# Editing a nanobody against ferrous iron transport protein A

The target is ferrous iron transport protein A from Leptospira.

Target sequence: MSKEFFVLSELPKDARGEIIEMKRESISDSFITELLELGLFPGANFKVLDKIESLGKMIVLTNGTKIGLRLLDCRFISVKVLEVDHS

Starting nanobody, numbered sequentially along the chain: QVQLQESGGGLVQPGGSLRLSCAASGSISSIPFMGWYRQAPGKQREPVAISKLRGGPFYAEPVKGRFTISRDNAQNKVYLQMNSLKPEDTAVYYCWLLQIKVYSSSWGQGTQVTVSS

This is the structural model for those sequences.
């Protein structure tokens, strides 16, 4: 299977990606609204700044803003992986 | 399904201004997120400016301070005032809204903006 899309919780630190959609069957309208208010629109680019499994947290940077998310919620955010920027 | 129609695109010199208009086929007064995306040749479609019913508008970093989004709920229109245009703003601009309950985007057909000397 050629997997081009992932969920955000699968991505490691320093991964770059694009928001594709939210899995609405598993999350509420109010949570989707909250993500969109933070700037996580379809097509928005992001970078994973940190993934703190012991706290169940993920930090992403998008449009100049750092957003903290619960790893459990990141299972419902579909993303497309862009290049991993390691030099 | 709300239908969206853009107008106001064209050819303009760097430093110029354009005002894009988007007419919706139905009421936009309860639509929480409505605005503009753009797609430059060879690039993916990206958000530009989004009017929110709650909070201030979203602006992508490259357009902050130059673009202004506004709504006219009485006329069911959204506008994008684009000032200080740069060649990098050249793209097809799409009107967009999101219906949260079905997580479904509605798109206009697009209007071409070309910034070139």
């Amino acid at each position: 299977m050629s997997k081009e899309f992932f969920v955000l919780s699968e991505l490691p630190k320093d991964a770059r990606g694009e928001i594709i959609e939210m899995k609405r069957e598993s999350i509420s309208d109010s949570f989707i609204t909250e993500l969109l208010e933070l700037g996580l629109f379809p097509g928005a680019n992001f970078k994973v700044l940190d993934k703190i499994e012991s706290l169940g947290k993920m930090i992403v940077l998008t449009n100049g803003t750092k957003i903290g998310l619960r790893l459990l919620d990141c299972r419902f955010i579909s993303v497309k992986v862009l290049e991993v920027d390691h030099s | 399904q709300v239908q969206l129609q853009e107008s106001g695109g064209g050819l303009v010199q760097p430093g110029g201004s354009l005002r894009l208009s988007c007419a919706a086929s139905g009421s936009i007064s309860s639509i929480p997120f409505m605005g503009w995306y753009r797609q430059a040749p060879g690039k993916q479609r990206e958000p530009v400016a989004i009017s929110k019913l709650r909070g201030g508008p979203f602006y992508a970093e490259p357009v902050k301070g130059r673009f202004t989004i506004s709504r006219d709920n009485a006329q069911n229109k959204v506008y994008l005032q684009m000032n200080s245009l740069k060649p990098e703003d050249t793209a097809v601009y799409y009107c967009w809204l999101l219906q949260i309950k079905v997580y479904s985007s509605s798109w206009g057909q697009g209007t071409q903006v070309t910034v070139s000397s």

All structures and binding outcomes here are computed predictions, and none has been tested by experiment.

## Step 1: I50L

The I50L variant is predicted to bind the target far worse. In the starting design, the binder's Ile50 sits in CDR2 and rests against the target's Phe41. With leucine there, no reliable complex emerges. Leucine is just as large and hydrophobic but branches farther from the backbone, so shape may matter here. The starting design remains the parent sequence.

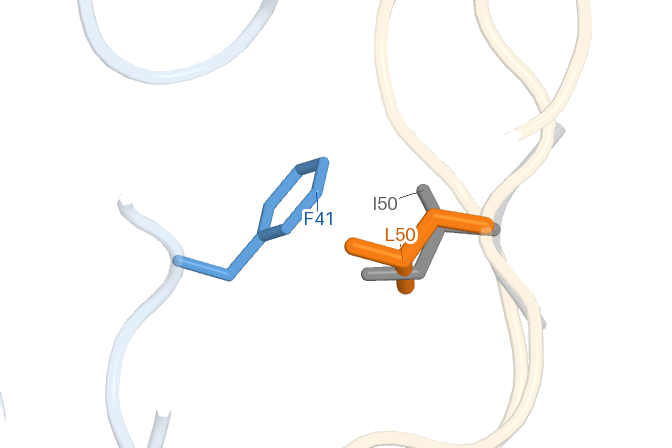
I50L near the target's Phe41, with the variant laid onto the earlier pose, the old side chain in gray, the new one in orange and the target in blue. In every panel, a dashed line is a polar contact in that particular model; some don't hold up in repeat predictions, and the text doesn't count them.

## Step 2: Y103V

Engineered into the parent sequence, Y103V is predicted to loosen binding sharply. The binder's Tyr103, in CDR3, lies against the target's Glu21, Met22, Arg24 and Ile32 and hydrogen-bonds to the Met22 backbone. Valine has neither the reach nor the hydroxyl for that job, which may be why the variant finds no dependable placement. Tyrosine stays.

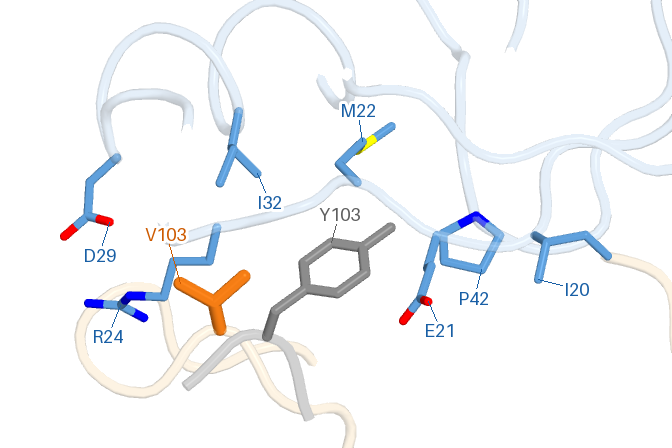
Y103V among the target's Ile20, Glu21, Met22, Arg24, Asp29, Ile32 and Pro42.

## Step 3: W96L

In this binder, W96L greatly reduces predicted binding. Trp96, at the base of CDR3, only grazes the target's Phe41 and Pro42, yet the leucine variant cannot be docked convincingly. Such light contact does not explain the loss. The large ring may support neighboring binder residues, and it is retained.

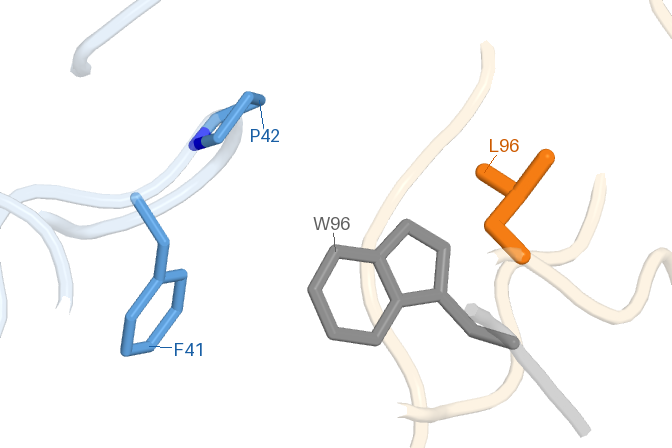
W96L beside the target's Phe41 and Pro42.

## Step 4: F58Y

Predicted binding after F58Y is stronger. The binder's Phe58, in CDR2, leans on the target's Phe41 and Asn63. Tyrosine keeps those contacts and also reaches the target's Gly39. The added hydroxyl plausibly suits a spot where a hydrophobic ring meets exposed loop backbone, although no new hydrogen bond appears. This variant becomes the parent sequence.

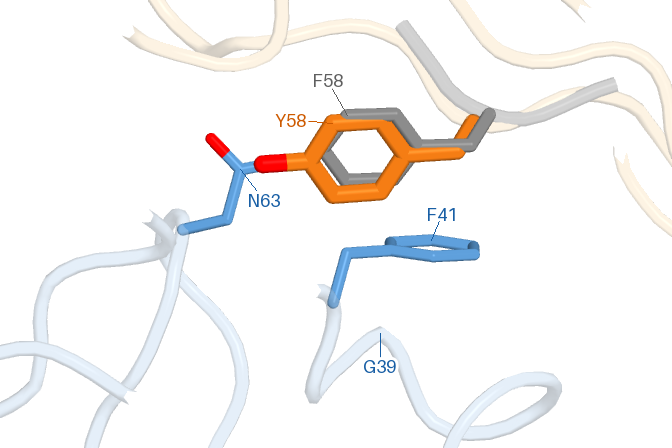
F58Y with the target's Gly39, Phe41 and Asn63.

## Step 5: F33M/I100N

If F33M/I100N is engineered into this binder, the target is expected to find it a much looser partner. The binder's Phe33, in CDR1, covers the target's helical Thr33, Leu36 and Glu37, along with Phe41. Its Ile100, in CDR3, meets the target's Asp29. Trading a rigid ring for a flexible chain and a hydrophobic residue for a polar one leaves no credible complex. Either could be responsible, and both are dropped.

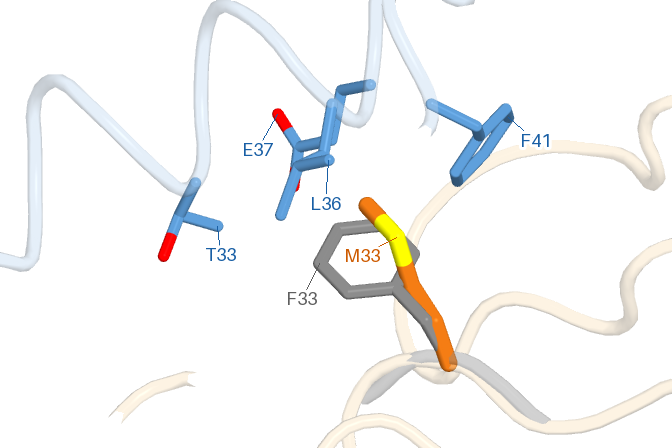
F33M laid onto the earlier pose, with the target's Thr33, Leu36, Glu37 and Phe41.

## Step 6: I50V/R54N

Following I50V/R54N, this binder is predicted to bind less tightly. Val50 still touches the target's Phe41. Also in CDR2, Arg54 only brushes the target's Glu37 in this parent sequence, and so does Asn54. The contacts therefore say little about the decline. Valine offers less hydrophobic surface, and asparagine cannot form the salt bridge to Glu37 seen in the starting design, so either may contribute. Neither is kept.

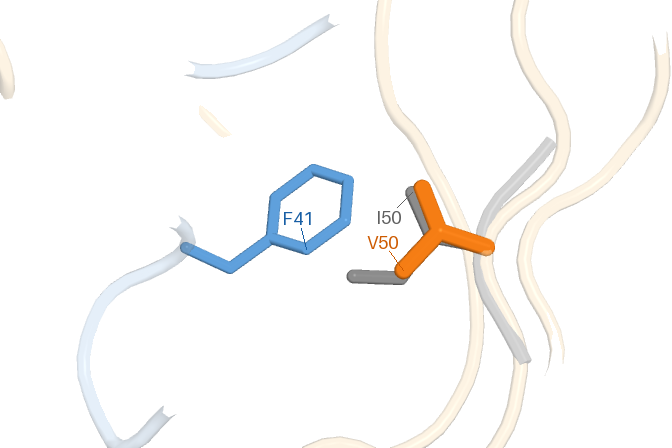
I50V against the target's Phe41.

## Step 7: Y59N/V102G

The Y59N/V102G variant is predicted to bind the target better. The binder's residue 59, in CDR2, hydrogen-bonds to the target's Asn63 through its backbone, and asparagine preserves that bond. In CDR3, Val102 hardly reaches the target's Arg24, whereas Gly102 forms a backbone hydrogen bond to it. That bond may help, but the replacements arrive together and cannot be credited separately. Both enter the parent sequence.

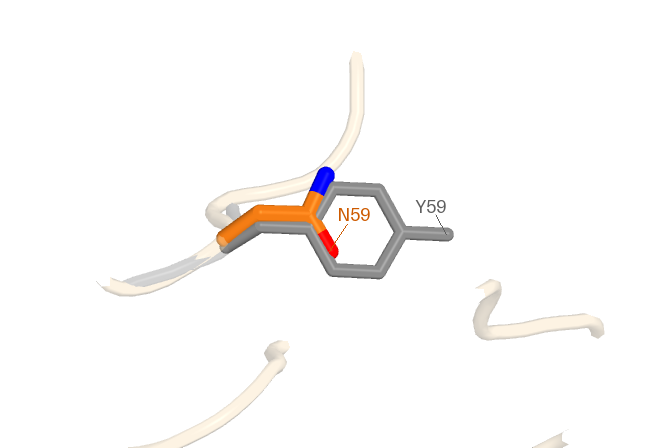
Y59N, with no target residue close enough to be drawn.

## Step 8: F33I/Y58Q

Introduced into the parent sequence, F33I/Y58Q loosens predicted binding considerably. The binder's Ile33 keeps the target's Leu36 and Phe41 but lets go of Thr33 and Glu37, while its Gln58 loses Gly39. The backbone hydrogen bonds from binder residues 59 and 61 to the target's Asn63 also disappear. New contacts, including the binder's Pro32 with the target's Thr33, apparently cannot make up for removing both rings. The pair is discarded.

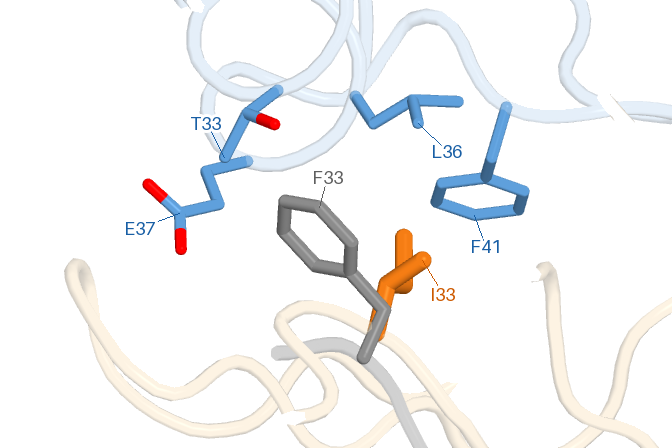
F33I with the target's Thr33, Leu36, Glu37 and Phe41.

## Step 9: F33I/L98F

In this binder, F33I/L98F is predicted to reduce binding severely. Ile33 again loses the target's Thr33 and Glu37. In CDR3, Leu98 touches the target's Leu36, and the bulkier Phe98 adds Ile32. The binder shifts, gaining a hydrogen bond from its Gln44 to the target's Lys80 but losing its backbone bonds to Asn63. The resemblance to step 8 casts suspicion on the shared F33I without isolating it. The parent sequence is unchanged.

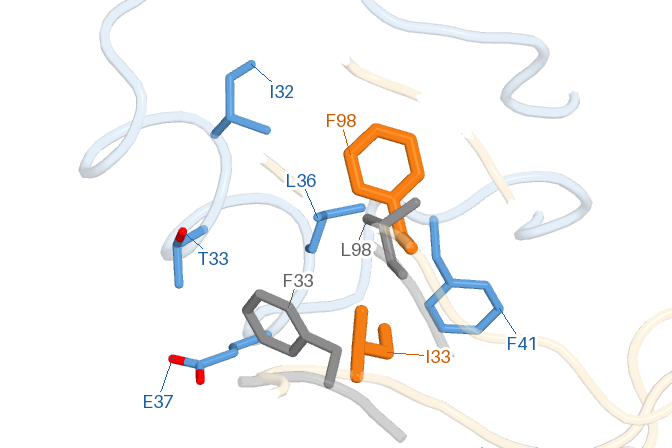
F33I/L98F with the target's Ile32, Thr33, Leu36, Glu37 and Phe41.

## Step 10: N59T/K101H

Binding after N59T/K101H is computed to be stronger. The binder's Thr59 keeps the backbone bond to the target's Asn63. In CDR3, Lys101 makes only faint contact with the target's Asp29, but His101 hydrogen-bonds to it, and neighboring Ile100 now reaches the target's Ile32. The shorter, stiffer histidine may present its donor to the carboxylate better, though threonine could also contribute. Both replacements are carried forward.

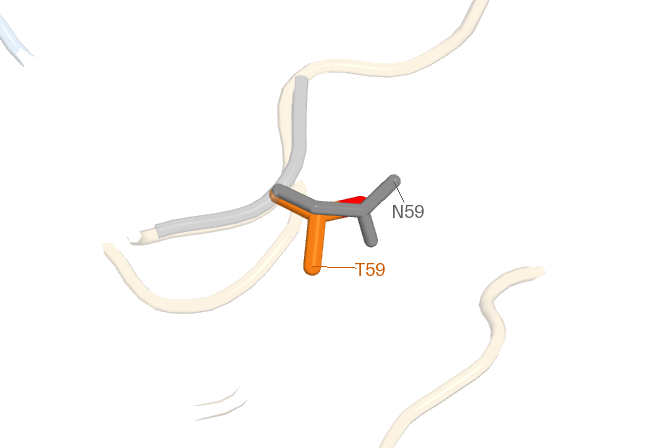
N59T, with no target residue near enough to be shown.

## Step 11: I50P/Y103F

With I50P/Y103F, the target should find this binder a far looser partner, by prediction. No trustworthy complex forms. Proline removes the isoleucine side chain that meets the target's Phe41 and may distort the binder's strand. Phenylalanine keeps a ring at 103 but lacks the hydroxyl that bonds to the target's Met22 backbone. Their effects cannot be separated, and neither is adopted.

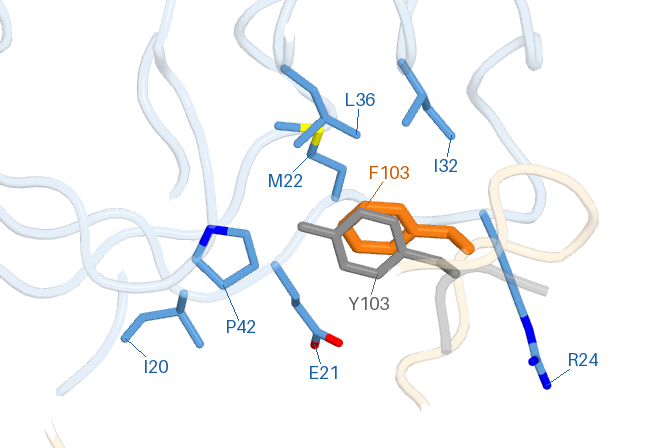
Y103F among the target's Ile20, Glu21, Met22, Arg24, Ile32, Leu36 and Pro42.

## Step 12: Y103I

Following Y103I, this binder is expected to hold the target less tightly. Isoleucine just skims the target's Arg24, giving up the tyrosine's other contacts and its bond to Met22. The binder's Ile100 also loses the target's Ile32. Together with step 2, this suggests that a branched hydrophobic side chain cannot stand in for a long ring with a polar tip. Tyr103 remains.

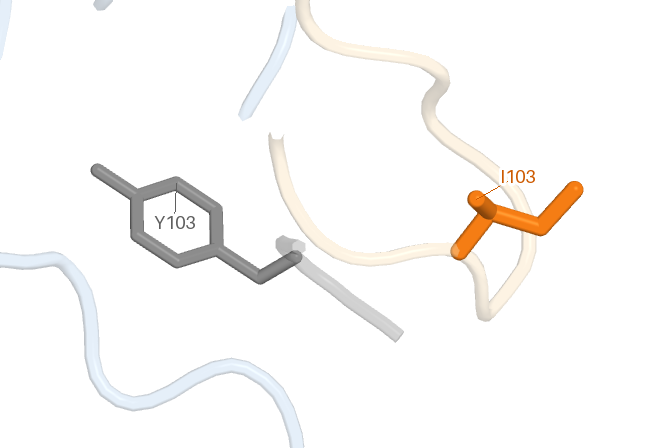
Y103I with the old binder laid onto the new pose and no target residue close enough to be drawn.

## Step 13: T59Y/I100Q

The T59Y/I100Q variant binds the target far worse in the prediction, with no well-defined placement. Position 59 returns to the tyrosine that made the backbone bond to the target's Asn63 in the starting design. Suspicion thus leans toward the polar Gln100, which replaces an isoleucine nestled against the target's Asp29 and Ile32. That remains an inference, and both replacements are set aside.

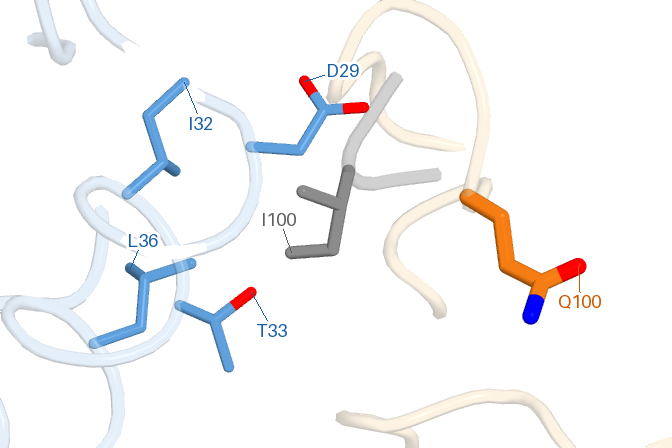
I100Q laid onto the earlier pose, with the target's Asp29, Ile32, Thr33 and Leu36.

## Step 14: G102E

Engineered into the parent sequence, G102E leaves predicted binding about the same. Gly102 has only marginal contact with the target's Arg24 in this parent sequence. Glu102 hydrogen-bonds to that arginine through its backbone, but no salt bridge appears despite the opposite charges. The binder's Ile100 meanwhile loses the target's Ile32, perhaps offsetting the gain. Glycine stays.

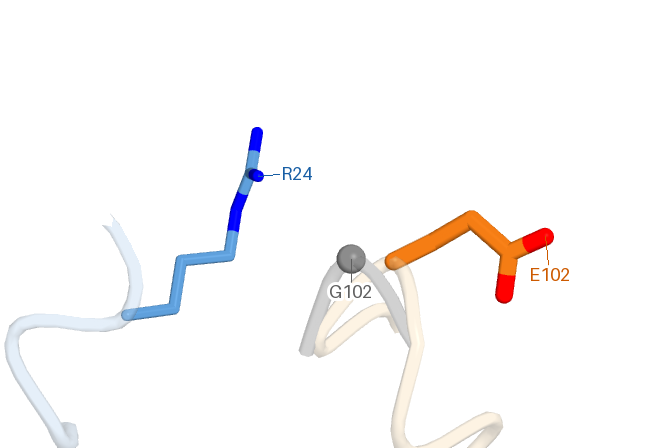
G102E beside the target's Arg24.

## Step 15: Y58Q/W96I

In this binder, Y58Q/W96I cuts predicted binding drastically, leaving no convincing complex. The binder's Tyr58 and Trp96 both rest on the target's Phe41 in the parent sequence, so the pair strips aromatic partners from the same residue. Either loss might suffice, since each position also changed in an earlier, much weaker prediction. Both rings are retained.

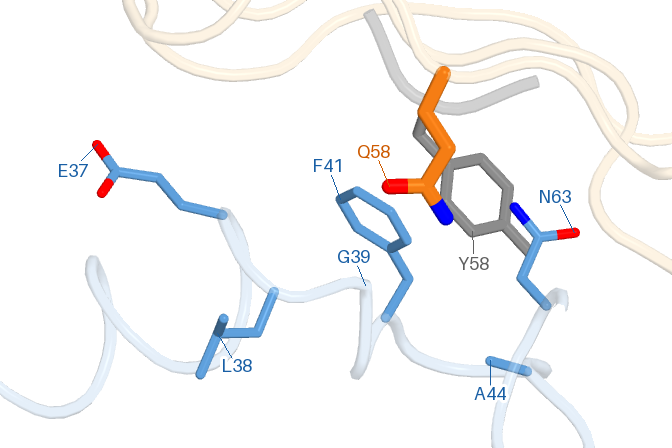
Y58Q with the target's Glu37, Leu38, Gly39, Phe41, Ala44 and Asn63.

## Step 16: F33D

Modelled binding after F33D is much weaker, and the binder has no dependable position on the target. Aspartate removes the ring spanning the target's Thr33, Leu36, Glu37 and Phe41. It would also put a negative charge against hydrophobic side chains and near Glu37, a likely double penalty. This lone replacement shows that position 33 matters in its own right. Phe33 stays.

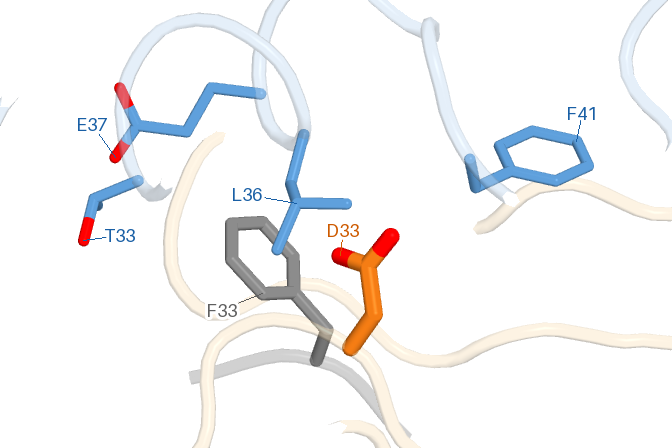
F33D with the target's Thr33, Leu36, Glu37 and Phe41.

## Step 17: I100V/G102P

If I100V/G102P is engineered into this binder, the target is predicted to find it an essentially unchanged partner. Val100 keeps the target's Asp29 and Ile32, suggesting that a smaller hydrophobic residue can serve. Pro102 makes no lasting contact. The binder's His101 settles against Asp29, while its Tyr103 loses contact with the target's Glu21 and the side-chain packing with Met22. With no clear gain, the parent sequence stands.

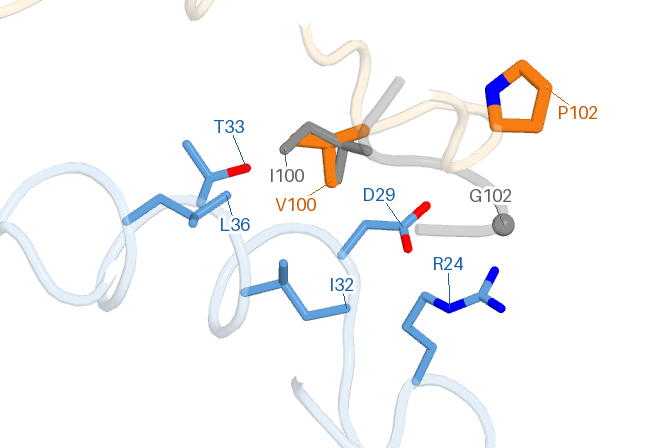
I100V/G102P with the target's Arg24, Asp29, Ile32, Thr33 and Leu36.

## The final design

The best design is the one from step 10. It carries F58Y/Y59T/K101H/V102G relative to the start and is predicted to bind far better, with a confidently modelled interface.

Final sequence: QVQLQESGGGLVQPGGSLRLSCAASGSISSIPFMGWYRQAPGKQREPVAISKLRGGPYTAEPVKGRFTISRDNAQNKVYLQMNSLKPEDTAVYYCWLLQIHGYSSSWGQGTQVTVSS

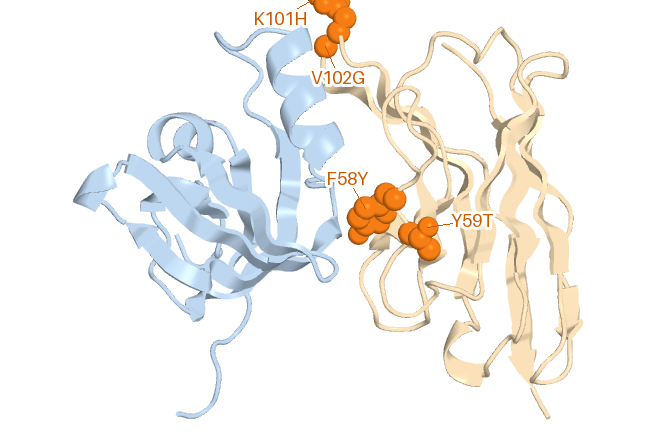
The final complex, with the target in pale blue, the binder in pale orange and the side chains that differ from the start as orange spheres.

## What this target wants

The predictions favor a hydrophobic, largely aromatic cover over the target's Phe41 and nearby helix, supplied by the binder's Phe33, Ile50, Tyr58, Trp96 and Leu98. Tyrosine outperforms phenylalanine at 58, and even leucine is a poor substitute at 50. In CDR3, they favor tyrosine at 103, reaching the target's Met22 backbone, and isoleucine or valine at 100, against Ile32.

Polar contacts surround this core. The binder's His101 bonds to the target's Asp29, its Lys52 and Arg54 engage Glu37, and its Tyr37 bonds to the Pro42 backbone. Binder positions 59 and 61 hold the target's Asn63 through their backbones. Position 59 accepts varied side chains, as does 102.

The predictions disfavor removing the rings at 33, 96 and 103, and placing an acid at 33. On the weaker evidence of paired replacements, they also argue against glutamine at 58, polar residues at 100, and changes that pull the binder's backbone away from Asn63.